A binder for this site on the lactose/cellobiose-specific PTS IIB subunit of Olsenella profusa faces a mixed chemical problem: greasy methionines lie among polar and charged groups, which are costly to bury without a partner.

Target sequence: MRKVYLFCSAGMSTSMLAQRMQAVADEHEIPVRVDAFSVKQVDDICASDHPDVMLIGPQARFMYDSIHERHPDIPCAVIDQDDYGSLNGDRVLRQAIYLLKHEKQEGRA

Starting minibinder, 93 residues: DDDLEELEKIKEKIKEVIEKYYDYVEMEIVKVDEDDDGIYYKIPAKFKDDGEWVDASFTFYPRKGGKWKLFEIDADNPEEYFPLVEEILERLQ

The predicted pose of the binder on its target:
């Protein structure tokens, strides 16, 4: 079971996006667990748990470089603003799977 | 402005869905943030559920082509209101 963690503002959008991603994963029998956390929790979560992929919400994109420097062994990317706002669970899950397949792929372009 | 007229239409669609289930709905459009790419507007919605006030909000960001894009949703007790918000999202499509 691979851990796909979203780090955004703590809010309804992030929880709903995670739920929609999980629904897509379950529908296609993809063995991932999607959970959502505040971006302020990144270091605590990484210390107590081991996400396989970190996805950073667009509101917190300015933190991407710092997060990646502190946790370079975990694939990390910023969620596209349109995908986040529309709660596009399919496209965001596809991004996470791409990162899992291509280990250490930089998400910031 | 013409862009705000489109947000007013979106607000009315959201209000219409909430009013199916709740007797009182108060909404408005508020400018809440601004970055290099644009201006964010929030549509707060306040309604009463079984005697308790609930605050929700829908934040929008304009895109080229005159289409408003949802940026963020927030609500008190968000898990209780996932079904309401799912219906709102369907209405806005």
């Amino acid at each position: 079971m691979r851990k796909v963690y979203l780090f955004c503002s703590a809010g309804m959008s992030t929880s709903m996006l995670a739920q929609r991603m999980q629904a897509v994963a379950d529908e296609h029998e993809i063995p991932v667990r999607v959970d959502a956390f505040s971006v302020k929790q990144v270091d605590d979560i990484c210390a107590s748990d081991h996400p396989d992929v970190m996805l950073i919400g667009p509101q917190a994109r300015f933190m991407y470089d710092s997060i990646h420097e502190r946790h370079p062994d975990i694939p990390c990317a910023v969620i596209d603003q349109d995908d986040y706002g529309s709660l596009n669970g399919d496209r965001v899950l596809r991004q996470a799977i791409y990162l899992l397949k291509h280990e250490k792929q930089e998400g910031r372009a | 402005d013409d862009d705000l007229e489109e947000l007013e239409k979106i607000k009315e669609k959201i209000k219409e869905v909430i009013e199916k289930y709740y007797d009182y709905v108060e909404m408005e459009i508020v400018k809440v943030d601004e970055d290099d790419d644009g201006i964010y507007y929030k549509i707060p919605a306040k309604f009463k559920d079984d005697g308790e006030w609930v605050d929700a909000s829908f934040t929008f960001y304009p895109r080229k082509g005159g289409k408003w894009k949802l940026f963020e949703i927030d609500a008190d007790n968000p898990e209780e209101y996932f079904p309401l918000v799912e219906e709102i999202l369907e209405r806005l499509q």

All structures and binding effects here were computed and would need confirming by experiment.

Initially, the binder's second helix covered target Met12 and Met16 with Pro78, Phe82 and Val85, while its Glu86 paired with target Arg20. On binder strand 4, Phe71 and Glu72 met target Gln59, and the Ile73 backbone hydrogen-bonded to target Ser13. On strand 3, Tyr61 and Arg63 reached target Gln81 and Asp82, respectively. Each candidate was made from, and compared with, the best binder so far, called the parent.

## Candidate 1

The Glu72Ile and Ala75Val variant showed reduced predicted binding. On the parent's strand 4, Glu72 hydrogen-bonded to target Gln59 and Ala75 grazed target Met12. Isoleucine cannot make that side-chain bond, a possible cause, but the candidate could not be placed reliably on the target.

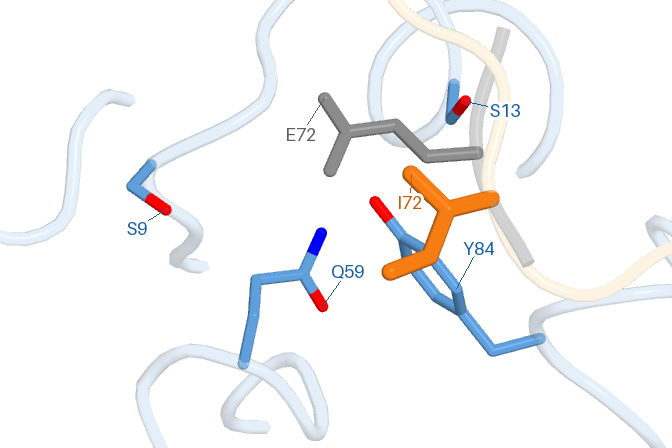
Glu72Ile near target Ser9, Ser13, Gln59 and Tyr84, with the old side chain gray, the new one orange and target residues blue. Only one of the repeated predictions is pictured each time, with dashes for its possible hydrogen bonds; some don't hold up in repeat predictions, and the text doesn't count them.

## Candidate 2

Phe71Ala with Phe82Leu made computed binding weaker. Phe71 on strand 4 had rested against target Gln59 and Gln81, and Phe82 on helix 2 had spanned target Met12, Ser15, Met16 and Gln19. No dependable pose emerged, though removing two broad rings probably sacrificed packing surface.

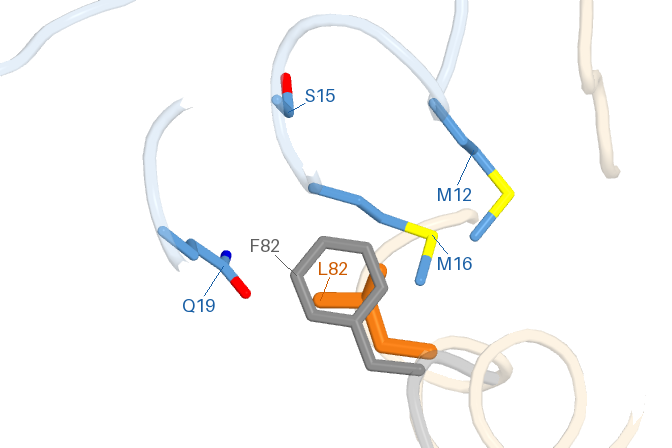
Phe82Leu beside target Met12, Ser15, Met16 and Gln19.

## Candidate 3

With Glu72Tyr and Tyr81Phe, the target was expected to be held more weakly. The binder again gave up the carboxylate that bonded to target Gln59, whereas its Tyr81, on helix 2, had only brushed target Met12. Position 72 seemed the likelier cause, but the new contacts were uncertain.

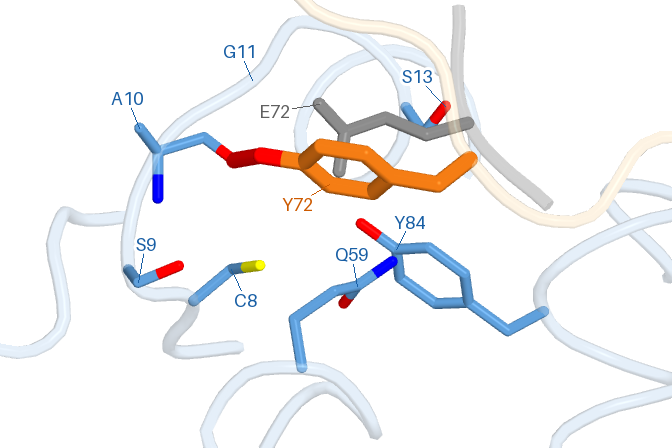
Glu72Tyr among target residues including Ala10, Ser13, Gln59 and Tyr84.

## Candidate 4

The Gly38Gln and Tyr40Phe variant, modelled with the target, was seemingly a stronger binder and became the parent. On strand 2, Gln38 gained a faint contact with target Gln81, which Phe40 skimmed as tyrosine had. Binder Phe71 also gained packing against target Pro58. These small changes explained little, although replacing flexible glycine may have steadied the strand.

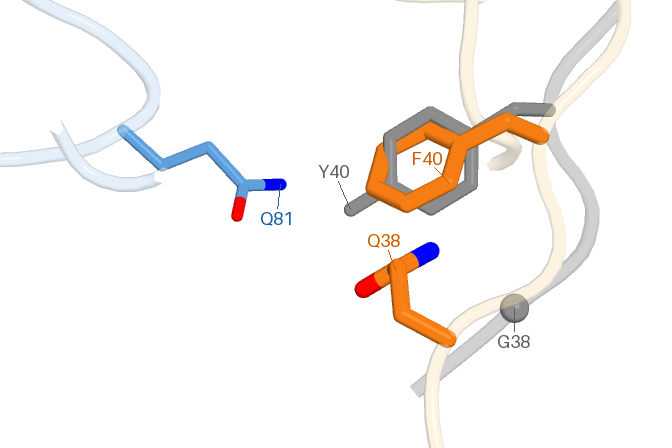
Tyr40Phe and Gly38Gln beside target Gln81.

## Candidate 5

Once Arg63Asn and Leu70Phe were in the sequence, predicted affinity was lower. Neutral Asn63 on strand 3 lost the salt bridge to target Asp82, while Phe70 on strand 4 lay against target Gly85 as leucine had. Binder Lys69 picked up a bridge to that aspartate, and Phe71 and Glu72 reached target Tyr84, apparently without compensating.

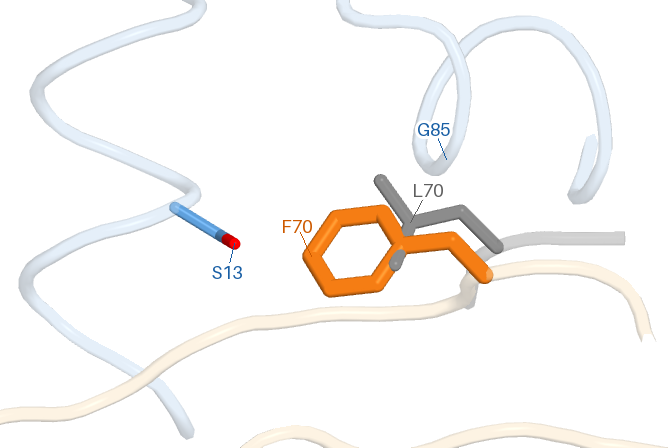
Leu70Phe with target Ser13 and Gly85.

## Candidate 6

Following Tyr61Trp and Leu70Met, the modelled complex was far less stable. Tyr61 on strand 3 had packed against target Gln81 and hydrogen-bonded to target Asp82, while Leu70 covered target Gly85. A bulkier ring or a more flexible chain may have fitted poorly, but there was no trustworthy pose to inspect.

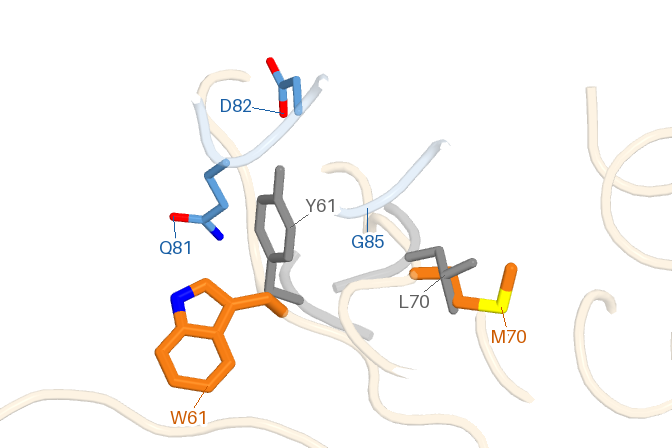
Leu70Met and Tyr61Trp with target Gln81, Asp82 and Gly85.

## Candidate 7

The Phe40Gln and Tyr61His variant showed greatly reduced binding in the prediction. Both parent rings, on strands 2 and 3, had touched target Gln81, Phe40 only lightly. Smaller, more polar replacements may have eroded the surface that this glutamine leaned on, though their placement was unresolved.

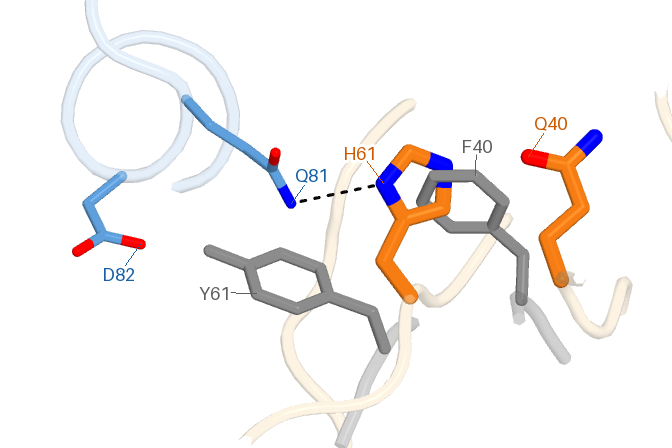
Tyr61His and Phe40Gln near target Gln81 and Asp82.

## Candidate 8

Tyr21His with Phe40Tyr made predicted binding weaker. Position 21, on helix 1, had no lasting target contact before or after, and either ring at position 40 merely grazed target Gln81. The contacts did not explain the loss, but the reversion hinted that Phe40 had contributed to candidate 4.

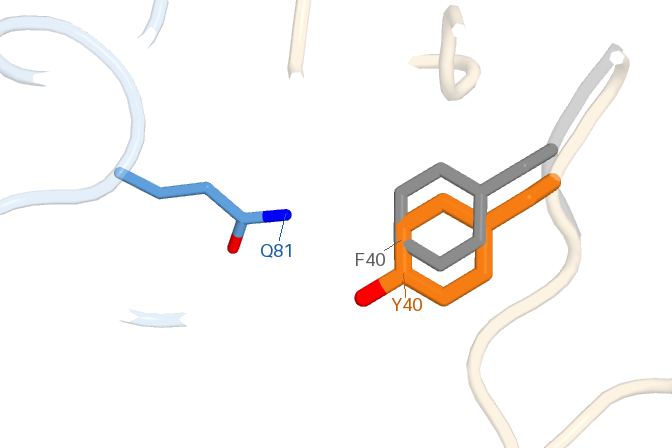
Phe40Tyr beside target Gln81.

## Candidate 9

With Glu72Val and Ile73Val on strand 4, the target was predicted to be held more weakly. Val72 traded the hydrogen bond to target Gln59 for packing against that residue and target Tyr84. Val73 kept the bonds to target Ser13, which use the binder's backbone. A third setback involving Glu72 suggested that its polar bond was worth more than nonpolar contact, although it was never mutated alone.

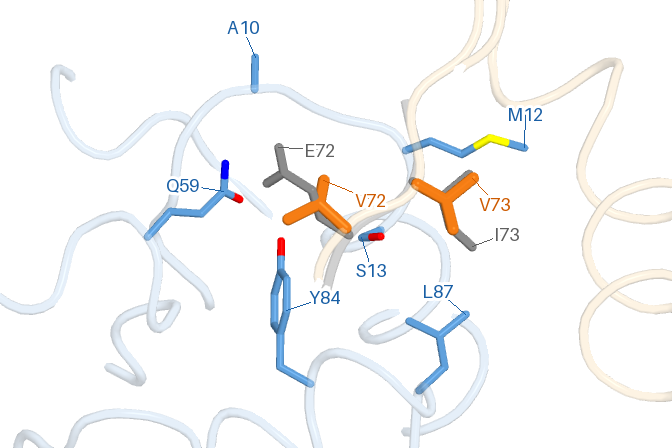
Ile73Val and Glu72Val with target residues including Met12, Ser13, Gln59 and Tyr84.

## Candidate 10

The Tyr61His and Leu70Val variant, modelled in the complex, appeared a much weaker binder. Both mutations shortened side chains, perhaps pulling position 61 away from target Gln81 and Asp82, and position 70 from target Gly85. As with the earlier His61 candidate, no reliable arrangement was found.

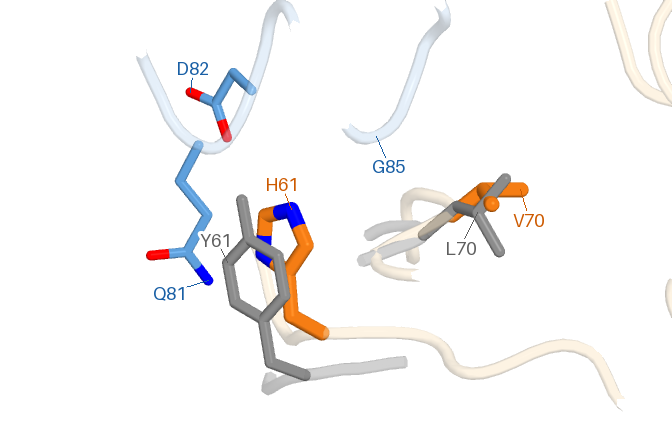
Leu70Val and Tyr61His near target Gln81, Asp82 and Gly85.

## Candidate 11

Once Pro78Ser and Phe82Ser were in helix 2, computed affinity was lower. Ser78 still sat against target Met12, as proline had. Ser82 only brushed that methionine and lost the ring's contacts with target Ser15, Met16 and Gln19, so uncovering the target helix was the likely cost.

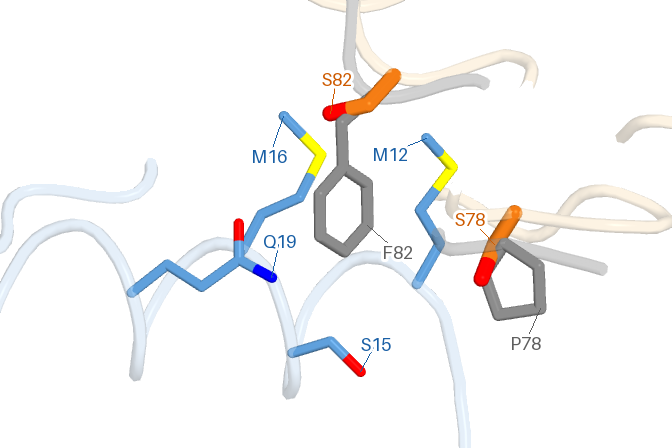
Phe82Ser and Pro78Ser with target Met12, Ser15, Met16 and Gln19.

## Candidate 12

Following Phe40Thr and Tyr81Trp, the complex was predicted to be far less stable. The parent residues, on strand 2 and helix 2, had only skimmed target Gln81 and Met12, respectively, and the new pose was uncertain. Such light contacts could not account for the drop; these rings may instead have supported the binder's own fold.

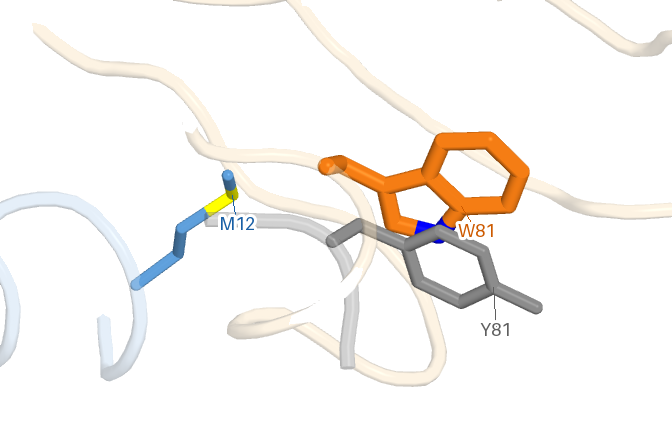
Tyr81Trp beside target Met12.

## Candidate 13

The Glu5Arg and Ile73Met variant showed improved predicted binding, and both mutations were carried forward. On strand 4, Met73 kept the backbone bonds to target Ser13 and added packing against target Met12 and Leu87. Binder Asp74 gained a hydrogen bond to the backbone of target Gly11. Methionine's longer, unbranched chain plausibly reached the hydrophobic patch better. Position 5, on helix 1, stayed out of the interface, though a charge effect could not be excluded.

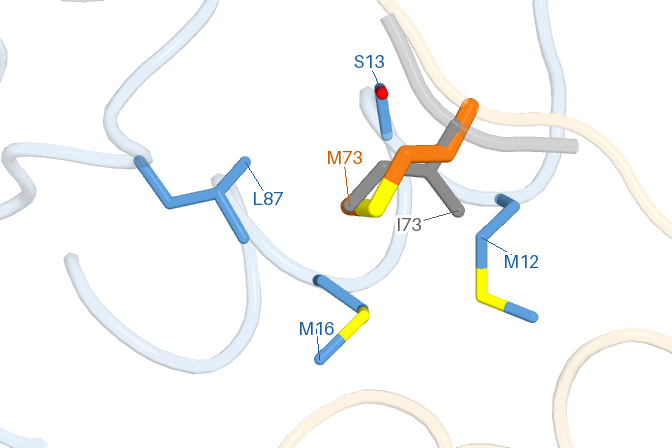
Ile73Met with target Met12, Ser13, Met16 and Leu87.

## Candidate 14

Leu70Arg with Phe82Val made modelled binding much weaker. Arginine put a charge where strand 4 had covered target Gly85, and valine, small and poorly suited to helices, replaced the ring spanning target Met12, Ser15, Met16 and Gln19. Either could have hurt, and no credible pose distinguished them.

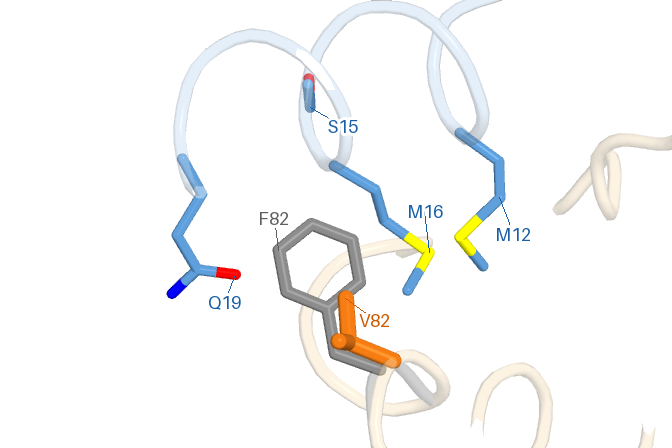
Phe82Val, laid onto the parent's pose, with target Met12, Ser15, Met16 and Gln19.

## Candidate 15

With Tyr61Phe and Pro62Arg on strand 3, the target was expected to be held more tightly, and this candidate became the parent. Phe61 kept its packing against target Gln81 but lost the hydrogen bond to target Asp82, which thus seemed dispensable. Binder Gln38 gained a hydrogen bond to target Gln81, while Met73 lost touch with target Leu87. Neither residue at position 62 made a steady target contact, but removing proline may have relaxed the strand.

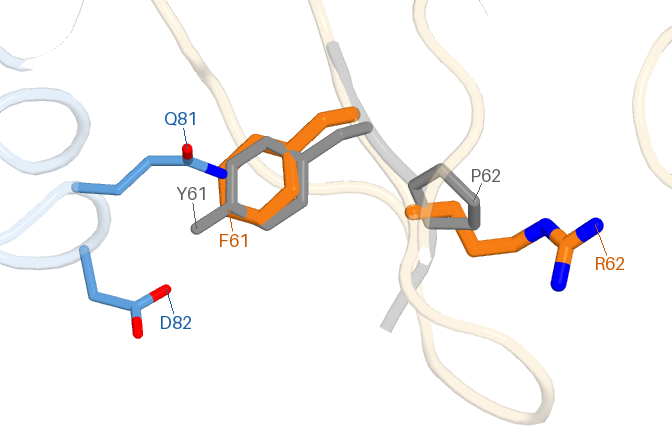
Tyr61Phe and Pro62Arg near target Gln81 and Asp82.

## Candidate 16

The Tyr21His and Asp33Glu variant, modelled with the target, seemed about the same as a binder, so the parent was retained. Neither position, on helix 1 and strand 1, engaged the target before or after. This tolerance of His21 pointed toward Phe40Tyr as the liability in candidate 8.

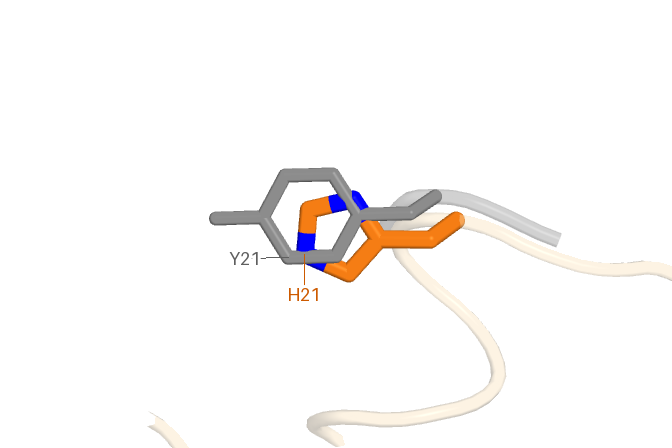
Tyr21His, with no target residue close enough to draw.

## The resulting design

Candidate 15 was the best overall, with a confidently modelled interface and far better predicted binding than the start. It carried Glu5Arg, Gly38Gln, Tyr40Phe, Tyr61Phe, Pro62Arg and Ile73Met.

Final sequence: DDDLRELEKIKEKIKEVIEKYYDYVEMEIVKVDEDDDQIFYKIPAKFKDDGEWVDASFTFFRRKGGKWKLFEMDADNPEEYFPLVEEILERLQ

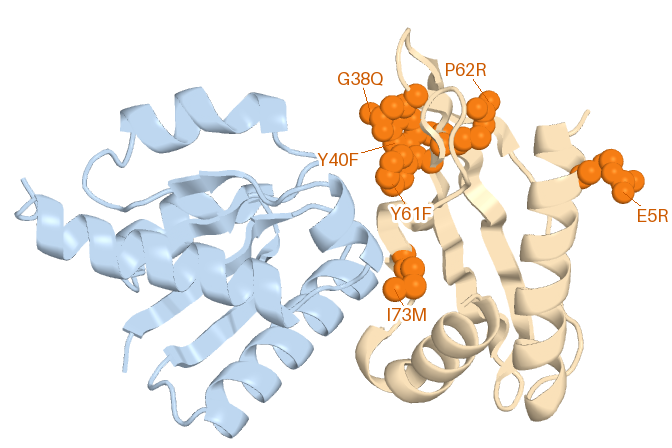
The whole final complex, with the target pale blue, the binder pale orange and side chains that differ from the start as orange spheres.

The predictions favored hydrophobic cover for the target's methionines: a broad ring at binder position 82, flanked by Pro78 and Val85, and a flexible methionine at 73. Around target Gln81 they favored phenylalanines at 40, 61 and 71 and a hydrogen-bonding Gln38, with Leu70 over target Gly85.

The favored design also matched the site's polar groups. Binder Glu72 bonded to target Gln59, the Met73 backbone to target Ser13, and Asp74 to the backbone of target Gly11 and Met12. Binder Arg63 and Lys69 paired with target Asp82, and Glu86 with target Arg20.

Because mutations came in pairs, and some contact positions were never varied, individual preferences remained inferences. Within that limit, the predictions favored keeping the charges at binder positions 63 and 72 and the leucine at 70, and avoiding smaller nonaromatic side chains at 40, 71 and 82, or histidine or tryptophan at 61.